# Fitting an antibody Fv to a helical face of ribonuclease VapC

This site on the bacterial ribonuclease VapC posed a mixed chemical problem. Its helices present a hydrophobic patch flanked by arginines on one side and neutral polar residues on the other, so a binder must cover greasy surface without leaving nearby charges and hydrogen-bonding groups unpartnered. All structures and binding outcomes here were computed, not measured.

Target sequence: MTGSAARTHLLDGNVLVALVVPEHVHHLPARSWFRGAPSFATSPTVQGTLLRLLLRSGSGITQARQVLASVVAHARHEQWLDDLSYSDVELVHVIGHRQVTDAYLAQLARSRGGLVATFDGAFAQVAPDVAVLLPR

Starting Fv: VH: QITLKESGPTLVKPTQTLTLTCTFSGFSLDTDDVAISWIRQPPGKALEWLALIRDDIIKLNNPSLKSRLTVTKDTSKNQVVLTMTNMDPVDTATYYCARSGRRNYLDYWGQGTLVTVSS VL: DIQMTQSPSSLSTSVGDRVTITCRASQGISKKLAWYQQKPGKAPKLLIYEASSLQSGVASRFSGSGSGTDFTFTISSLQPEDVATYFCQQAKQKPLTFGQGTKLEIK

This is the structural model for those sequences.
């Protein structure tokens, strides 16, 4: 795929968290990138990651739901479905359990002609066709 | 020099919508890592946090006020606006806007504006 | 919501005395607590953040301690200009919540 500036970026879990959690080490880079981004997407997979992290960090469920609602209500937000079976995902590059979600997100972006925004250099190296490494 | 100042009506009737503006200087919501909160204080009572806006994504309301609150910003004017619907005499309070960094400590406050809700 | 209970509600003491105000959270908040001073007719002023860190420009006679659910604010030697109402605030989660205040007066 080419023309990356106009394509919708699916946020991986760490980018989504960085964007909405001011204490995150990558908050300012995520926010800076976000001001220039065209549209962005989240799926239930990354939304679930956000909720789990917020609860684990000691937030209440009411606060966590407000944060998610703010993301989903954003004018540039696209809701993507997790509409692929893992049986249809390219997993040949997956060696460790931590790469399974990355592979799914990459395939989701491919199926929609979009990209995946990530801070993870390893993810960007494994899926260079769709994974965009954000400035840190 | 960081400053904040609240402006808006001082008297509203029950059921009306209150609109308050916080005009600030000495910082930017777009480029600084800060948020603006709205807080109220009924006469002789505790402070109550109402809402917060950091950017066009992070906007949070106190759930106890349900959907009565809307907070918006106009960065070109250095303003944040609070709208509160269906005012009632129990909403009589001094309303403040205040700034915080990442950690939700309110380090600069406006002078406050008393809003009286009376028929 | 995290409730903050402050004690005492009012306190009258003499210049030079040590003042102690306590604040209890309804659940653990680590050190995510602030103390504010509010003089009559004025907005609150932040004195202490993170339970014990003194805000810039605040006199060293003010201090705070505690973690978890129980917190203490201390004025080591009361001055006439310290007459005010003092509030705690938890910063652990939204909604941010405040103690009901302690009105401090001089005998």
């Amino acid at each position: 795929m080419t023309g990356s500036a106009a394509r919708t970026h699916l946020l991986d879990g760490n980018v989504l968290v960085a964007l909405v959690v001011p204490e995150h080490v990558h908050h300012l880079p995520a926010r800076s990138w976000f001001r220039g981004a065209p549209s962005f997407a989240t799926s239930p997979t990354v939304q679930g990651t956000l909720l789990r992290l917020l609860l684990r960090s000691g937030s209440g469920i009411t606060q966590a739901r407000q944060v998610l609602a703010s993301v989903v209500a954003h004018a540039r937000h696209e809701q993507w479905l997790d509409d692929l079976s893992y049986s249809d995902v390219e997993l040949v590059h997956v060696i460790g359990h931590r790469q399974v979600t990355d592979a799914y997100l990459a395939q989701l972006a491919r199926s929609r002609g979009g990209l995946v925004a990530t801070f993870d250099g390893a993810f960007a190296q494994v899926a260079p066709d769709v994974a965009v490494l954000l400035p840190r | 020099q960081i400053t904040l100042k609240e402006s808006g009506p001082t008297l509203v009737k029950p059921t009306q919508t209150l609109t308050l503006t916080c005009t600030f200087s000495g910082f930017s919501l777009d480029t600084d890592d800060v948020a603006i909160s709205w807080i109220r204080q009924p006469p002789g009572k505790a402070l109550e946090w109402l809402a917060l806006i950091r950017d066009d994504i992070i906007k949070l309301n106190n759930p106890s006020l349900k959907s009565r609150l809307t907070v918006t910003k106009d960065t070109s004017k250095n303003q944040v606006v609070l709208t509160m619907t269906n005012m009632d005499p129990v909403d009589t309070a001094t309303y403040y806007c205040a700034r915080s960094g990442r950690r939700n400590y309110l380090d600069y406050w406006g002078q406050g504006t008393l809003v009286t809700v009376s028929s | 919501d995290i409730q903050m209970t402050q004690s005492p509600s009012s306190l009258s003491t003499s210049v030079g005395d040590r003042v102690t105000i306590t604040c209890r959270a309804s659940q653990g908040i680590s050190k995510k607590l602030a103390w504010y001073q509010q003089k009559p007719g004025k907005a609150p002023k932040l004195l202490i953040y993170e339970a014990s860190s003194l805000q810039s420009g605040v006199a060293s006679r003010f201090s705070g301690s505690g973690s978890g659910t129980d917190f203490t604010f201390t004025i080591s030697s009361l001055q006439p200009e310290d007459v005010a109402t003092y509030f705690c605030q938890q910063a652990k989660q939204k909604p941010l919540t405040f103690g009901q205040g302690t009105k401090l007066e001089i005998k």

Binder residues carry H: (heavy) or L: (light), target residues have no prefix, and numbering is sequential along each chain.

In the starting model, CDR-H2 ran across the site. H:Asp55 formed a salt bridge with Arg31, H:Ile57 and H:Ile58 covered the hydrophobic patch, and backbone hydrogen bonds tied the following stretch to Ser70 and Gln66. CDR-H1 met Arg31 and Arg35, CDR-H3 reached Pro22, and CDR-L3 touched Gln63. Each candidate was built on and compared with the incumbent, the best design so far.

## 1. H:Arg54Lys and H:Asp55Phe

Consider H:Arg54Lys with H:Asp55Phe, which worsened predicted binding. In CDR-H2, H:Arg54 had rested against Pro22, near the like charge of Arg31, while H:Asp55 paired with that arginine. The candidate could not be placed reliably. Losing the salt bridge was a plausible cause, although the substitutions were not separated. The starting design remained the incumbent.

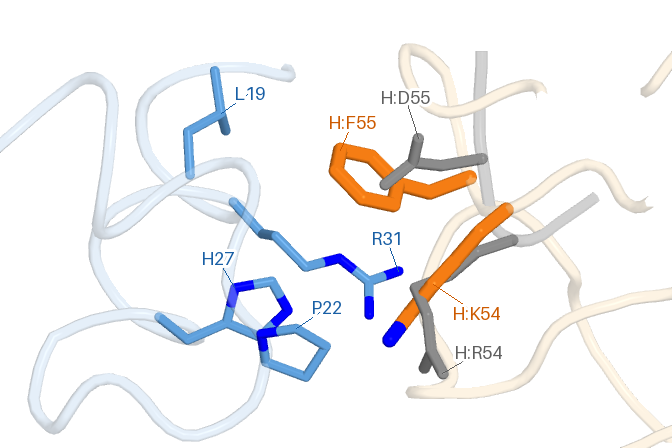
H:Arg54Lys and H:Asp55Phe, with old side chains in gray, new ones in orange, and target residues Leu19, Pro22, His27 and Arg31 in blue. Dashes in these pictures mark polar contacts in a single prediction; only those that persist from model to model count as bonds in the text.

## 2. H:Thr31Glu and H:Ile57Leu

Under H:Thr31Glu and H:Ile57Leu, predicted affinity went up. In CDR-H1, H:Thr31 had grazed Arg31, and the glutamate found no lasting partner. H:Leu57 kept the isoleucine's contacts with Leu19, Phe34, Val71 and His74 and added Val20, while L:Lys94 lost its backbone hydrogen bond to Gln63. Either a better hydrophobic fit or extra negative charge near the arginines could have helped. Both substitutions were carried forward.

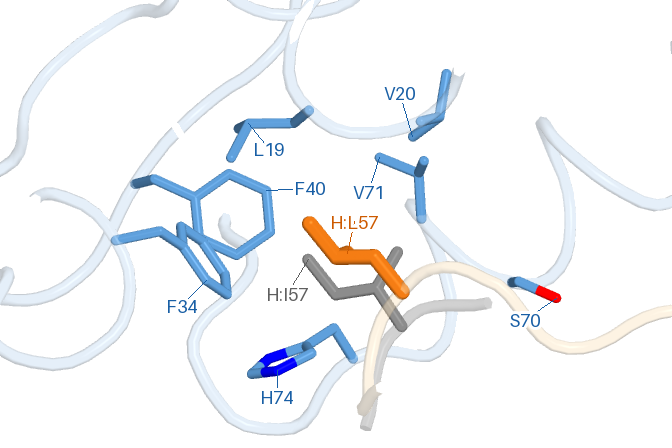
H:Ile57Leu among Leu19, Val20, Phe34, Val71 and His74.

## 3. L:Lys94Phe

On the matter of L:Lys94Phe, modelled binding improved greatly. Both side chains lay against Gln63 from CDR-L3, but a ring may cover that glutamine without the cost of desolvating a charge. CDR-H1 also rearranged: H:Glu31 took over backbone bonding to Arg31 from H:Leu29 and H:Asp32, and H:Asp33 gained a hydrogen bond to His27 and contact with Arg31. This candidate became the incumbent.

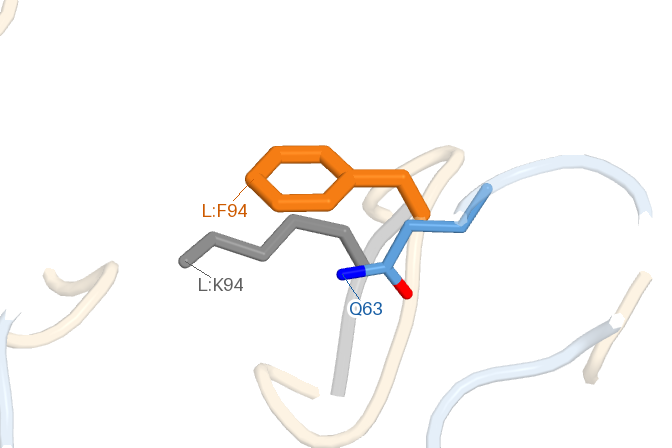
L:Lys94Phe beside Gln63.

## 4. H:Gly101Tyr

The bottom line on H:Gly101Tyr was poorer predicted binding. Neither residue at this CDR-H3 position engaged the target consistently. The CDR-H1 contacts with Arg31 reverted to their earlier pattern, and H:Asp56 lost a hydrogen bond to His74. The cost was presumably indirect, perhaps because glycine allows loop conformations that tyrosine disfavors. Glycine stayed.

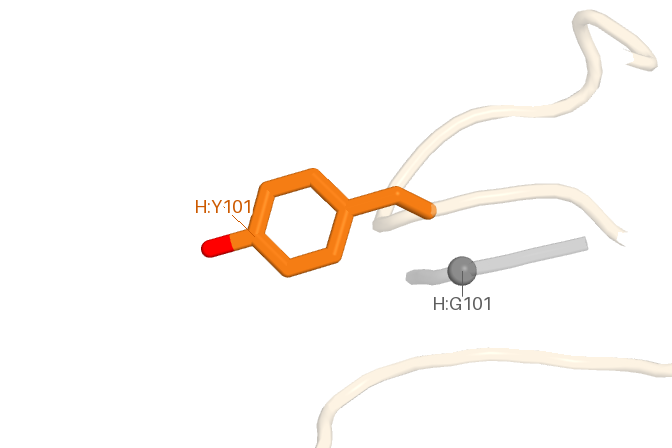
H:Gly101Tyr, with no target residue near enough to draw.

## 5. H:Lys59Ile and H:Leu106Phe

H:Lys59Ile with H:Leu106Phe probably left the Fv binding about as tightly, by prediction. The backbone hydrogen bond from H:59 to Ser70 survived the change of side chain, and H:106 in CDR-H3 had no persistent target contact either way. Elsewhere contacts were traded: H:Asp55 replaced H:Asp33 as the partner of His27, H:Ile58 reached Val67, and H:Asp56 lost its bond to His74. The pair was not adopted.

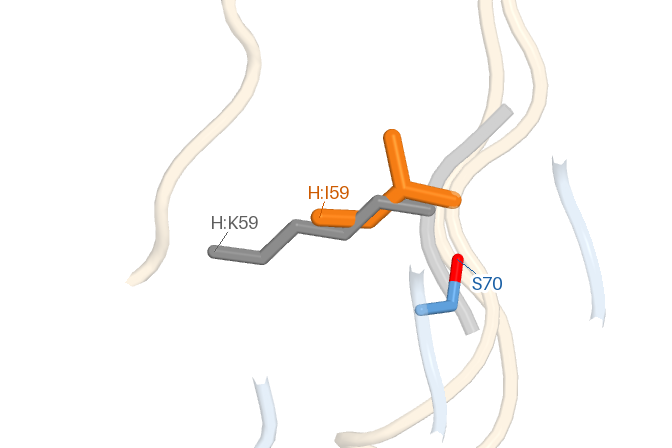
H:Lys59Ile beside Ser70.

## 6. H:Asp55Glu and H:Lys59Ile

As for H:Asp55Glu with H:Lys59Ile, the Fv ended up binding better in the model. Longer by a methylene, H:Glu55 kept the Arg31 salt bridge, lay against that arginine, made a backbone hydrogen bond with it and also bonded to His27. H:Glu31 and H:Asp33 gave up their contacts there. H:Ile59 held Ser70 as before, while H:Ile58 gained Val67 and H:Leu60 gained Gln63.

The glutamate's reach was an attractive explanation, since H:Lys59Ile had appeared in a neutral pair, but neither substitution was tested alone. Both entered the incumbent.

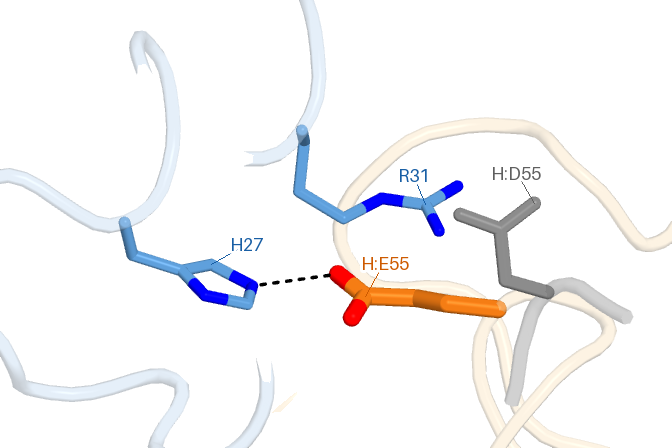
H:Asp55Glu with His27 and Arg31.

## 7. H:Leu57Asp

Consider H:Leu57Asp, which sharply worsened predicted binding. The incumbent's leucine sat against Leu19 and His74, whereas the aspartate variant had no dependable binding pose. A carboxylate is expensive to strip of water, and this largely hydrophobic patch probably offered little in return. Leucine was retained.

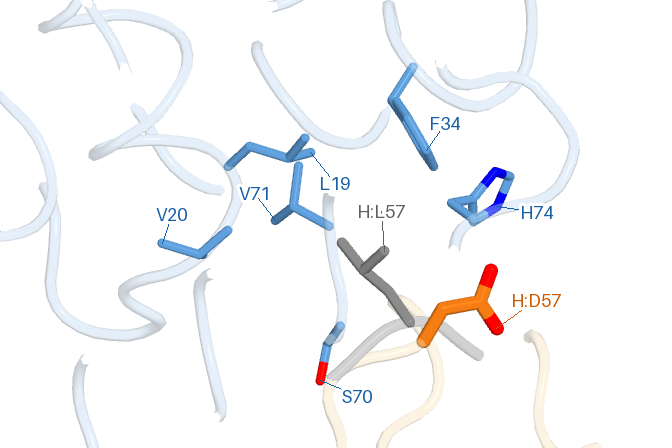
H:Leu57Asp laid onto the earlier design's pose, near Leu19, Val20, Phe34, Val71 and His74.

## 8. H:Glu55Tyr and L:Phe94Leu

Under H:Glu55Tyr and L:Phe94Leu, computed affinity went down steeply. Tyrosine still bonded to His27 and touched Arg31, but the salt bridge and backbone bond were gone. L:Leu94 stayed against Gln63 and added a backbone hydrogen bond, while H:Arg102 left Pro22. The missing charge was a likely culprit, though losing the light-chain ring may also have mattered. Neither change was kept.

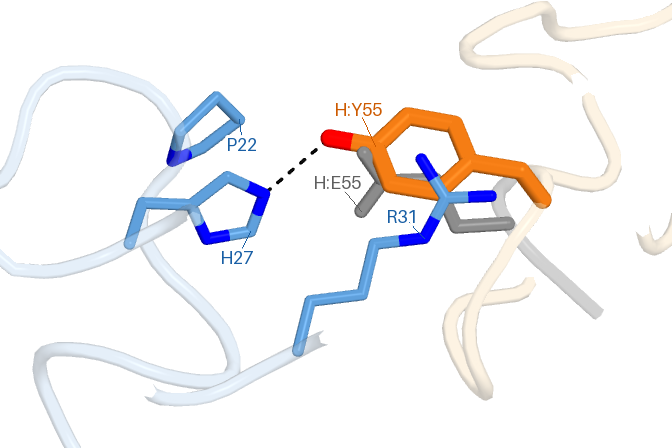
H:Glu55Tyr with Pro22, His27 and Arg31.

## 9. H:Ile59Arg

On the matter of H:Ile59Arg, predicted binding suffered. The Ser70 bond persisted, but H:Glu55 lost its backbone bond to Arg31 and H:Ile58 slipped off Val67. New contacts from H:Asp33 and H:Leu57 apparently did not compensate. This side chain may influence how the rest of CDR-H2 sits. The incumbent stood.

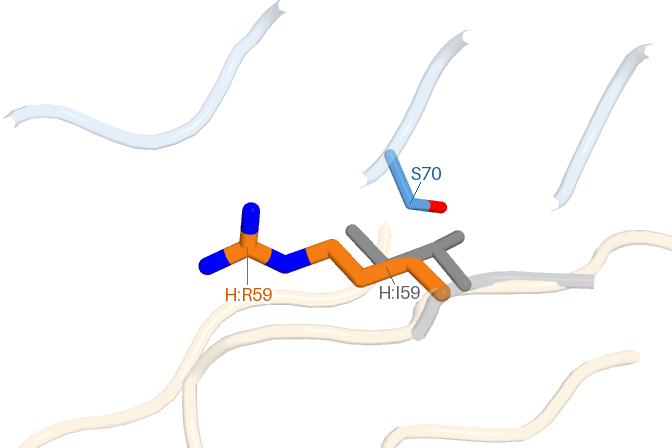
H:Ile59Arg beside Ser70.

## 10. H:Ile59Tyr

The bottom line on H:Ile59Tyr was much poorer modelled binding. Isoleucine had bonded to Ser70 through the backbone, which tyrosine could in principle also do, yet no trustworthy pose emerged. The contacts did not explain so large a loss, and the candidate was dropped.

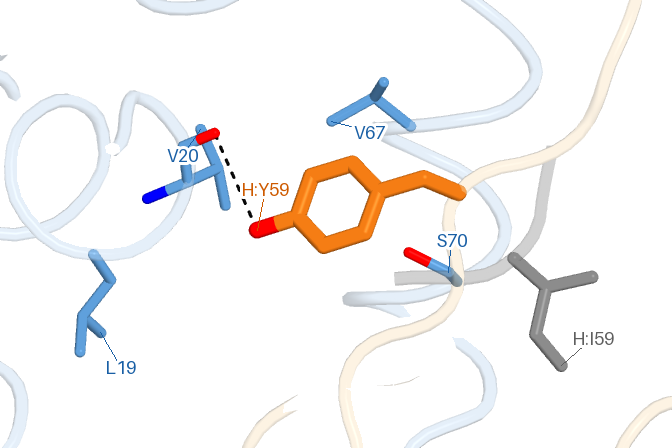
H:Ile59Tyr with Leu19, Val20, Val67 and Ser70.

## 11. H:Asp56His and H:Ile59Asn

H:Asp56His with H:Ile59Asn was predicted to leave the Fv binding far less tightly. H:Asp56 had only brushed His74, H:Ile59 had held Ser70, and the new complex was too uncertain to read. Removing an acid near the target's arginines or changing the shape of H:59 could each have hurt. The incumbent was unchanged.

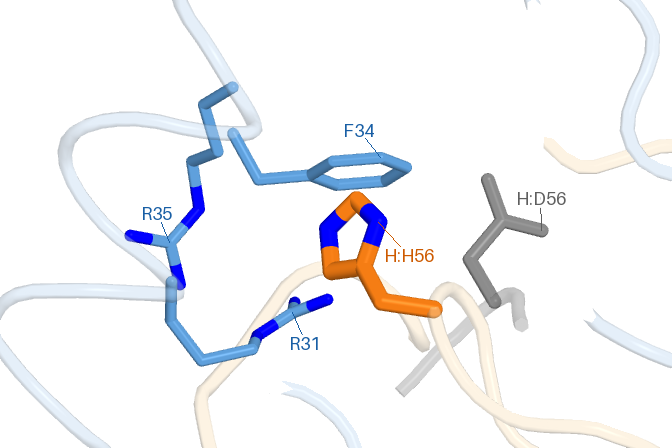
H:Asp56His laid onto the earlier design's pose, near Arg31, Phe34 and Arg35.

## 12. H:Glu55Arg and H:Leu57Phe

As for H:Glu55Arg with H:Leu57Phe, the Fv ended up with far worse predicted binding. No convincing arrangement replaced the glutamate's hold on His27 and Arg31 or the leucine's on Leu19 and His74. Arginine would be expected to repel Arg31, and phenylalanine may have crowded the patch. Their shares were unresolved, and both were discarded.

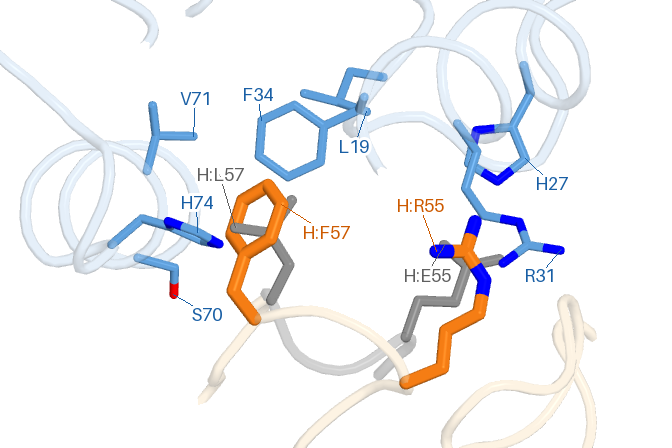
H:Glu55Arg and H:Leu57Phe with Leu19, His27, Arg31, Phe34 and His74.

## 13. H:Asn61Ser and L:Phe94Ile

Consider H:Asn61Ser with L:Phe94Ile, which left predicted binding about the same. Serine preserved the CDR-H2 backbone bond to Gln66, while L:Ile94 only skimmed Gln63. H:Lys66 gained contact with Gln66 as H:Leu60 left Gln63 and H:Arg102 left Pro22. A ring at L:94 thus seemed dispensable, at least in this pairing, but the incumbent kept its place.

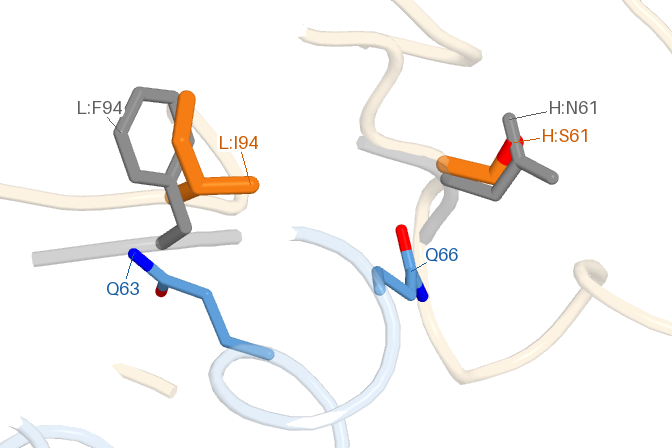
H:Asn61Ser and L:Phe94Ile with Gln63 and Gln66.

## 14. H:Asp56Leu

Under H:Asp56Leu, predicted affinity fell a long way. Where aspartate had scarcely reached His74, leucine lay against Leu19, Val20, Phe34 and His74. Meanwhile H:Glu55 lost its His27 bond and its packing and backbone bond with Arg31, despite gains for H:Asp33 and H:Arg102. The patch may have drawn the new leucine in and pulled the loop out of position, a reminder that added hydrophobic contact can cost a neighbor its own. Aspartate stayed.

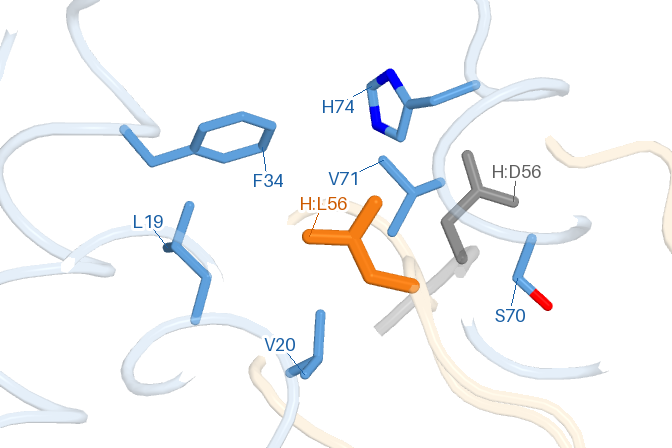
H:Asp56Leu, with the old binder laid onto the new pose, among Leu19, Val20, Phe34 and His74.

## 15. H:Leu60Trp

On the matter of H:Leu60Trp, computed binding suffered badly. This CDR-H2 leucine had leaned on Gln63, and the tryptophan variant could not be positioned with confidence. The indole was perhaps too bulky to fit against the helix, and it was not kept.

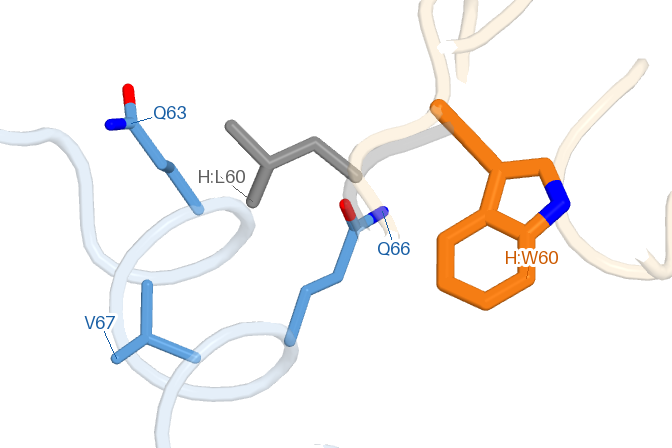
H:Leu60Trp laid onto the earlier design's pose, near Gln63, Gln66 and Val67.

## 16. H:Ile59Gln and H:Asn61Ser

The bottom line on H:Ile59Gln with H:Asn61Ser was weaker predicted binding. The backbone bonds to Ser70 and Gln66 survived. As with H:Arg59, however, H:Glu55 lost its backbone bond to Arg31 and H:Ile58 lost Val67. That resemblance pointed toward H:59 without isolating it. The incumbent held.

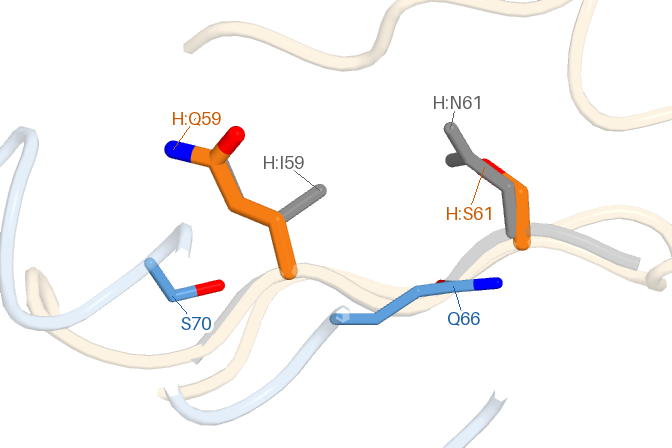
H:Ile59Gln and H:Asn61Ser with Gln66 and Ser70.

## 17. H:Asp32Gly and H:Leu60Ile

H:Asp32Gly with H:Leu60Ile left the modelled Fv binding much less tightly. H:Asp32 in CDR-H1 had touched Leu28 and formed salt bridges with Arg31 and Arg35, none of which glycine maintained. H:Ile60 contacted Val67 in place of Gln63. Lost charge pairing was the readier explanation, but the altered branching could have contributed. Neither was adopted.

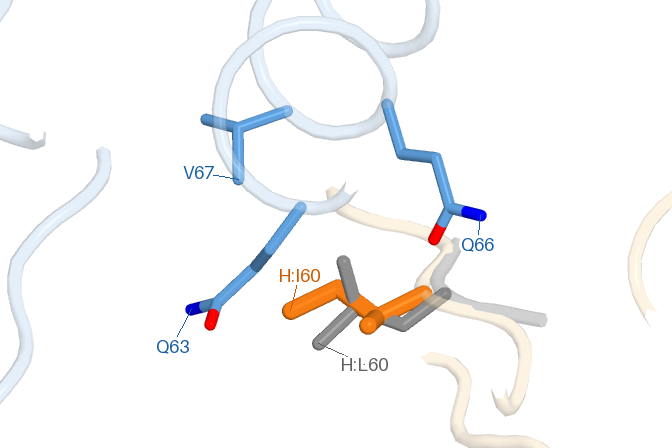
H:Leu60Ile with Gln63, Gln66 and Val67.

## The final design and what the target wants

Candidate 6 was the best overall, with a confidently modelled interface and far better predicted binding than the start. It carried H:Thr31Glu, H:Asp55Glu, H:Ile57Leu, H:Lys59Ile and L:Lys94Phe.

Final Fv: VH: QITLKESGPTLVKPTQTLTLTCTFSGFSLDEDDVAISWIRQPPGKALEWLALIREDLIILNNPSLKSRLTVTKDTSKNQVVLTMTNMDPVDTATYYCARSGRRNYLDYWGQGTLVTVSS VL: DIQMTQSPSSLSTSVGDRVTITCRASQGISKKLAWYQQKPGKAPKLLIYEASSLQSGVASRFSGSGSGTDFTFTISSLQPEDVATYFCQQAKQFPLTFGQGTKLEIK

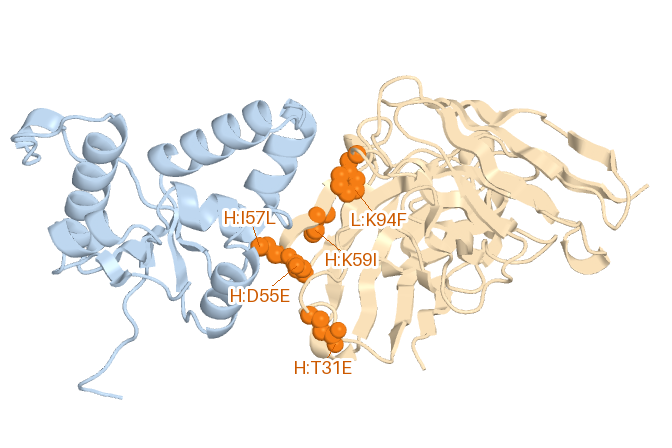
The final complex, with the target pale blue, the binder pale orange and side chains that differ from the start as orange spheres.

The predictions favor an interface carried by CDR-H2, with acids facing the arginines and aliphatic side chains over the patch. H:Glu55 engages His27 and Arg31, supported from CDR-H1 by H:Asp32 and the backbone bonds of H:Asp30 at Arg31 and Arg35. H:Leu57 and H:Ile58 cover Leu19, Val20, Val67 and His74. H:59 and H:61 bond to Ser70 and Gln66 through the backbone, yet isoleucine is preferred to arginine or tyrosine at H:59. Gln63 is best met by H:Leu60 and a hydrophobic L:94, where phenylalanine is strongly favored over lysine.

The predictions argue against removing the acids at H:32 or H:55, although those changes were only tried in pairs. They also disfavor aspartate at H:57, leucine at H:56, and large aromatic residues at H:59, H:60 or H:101.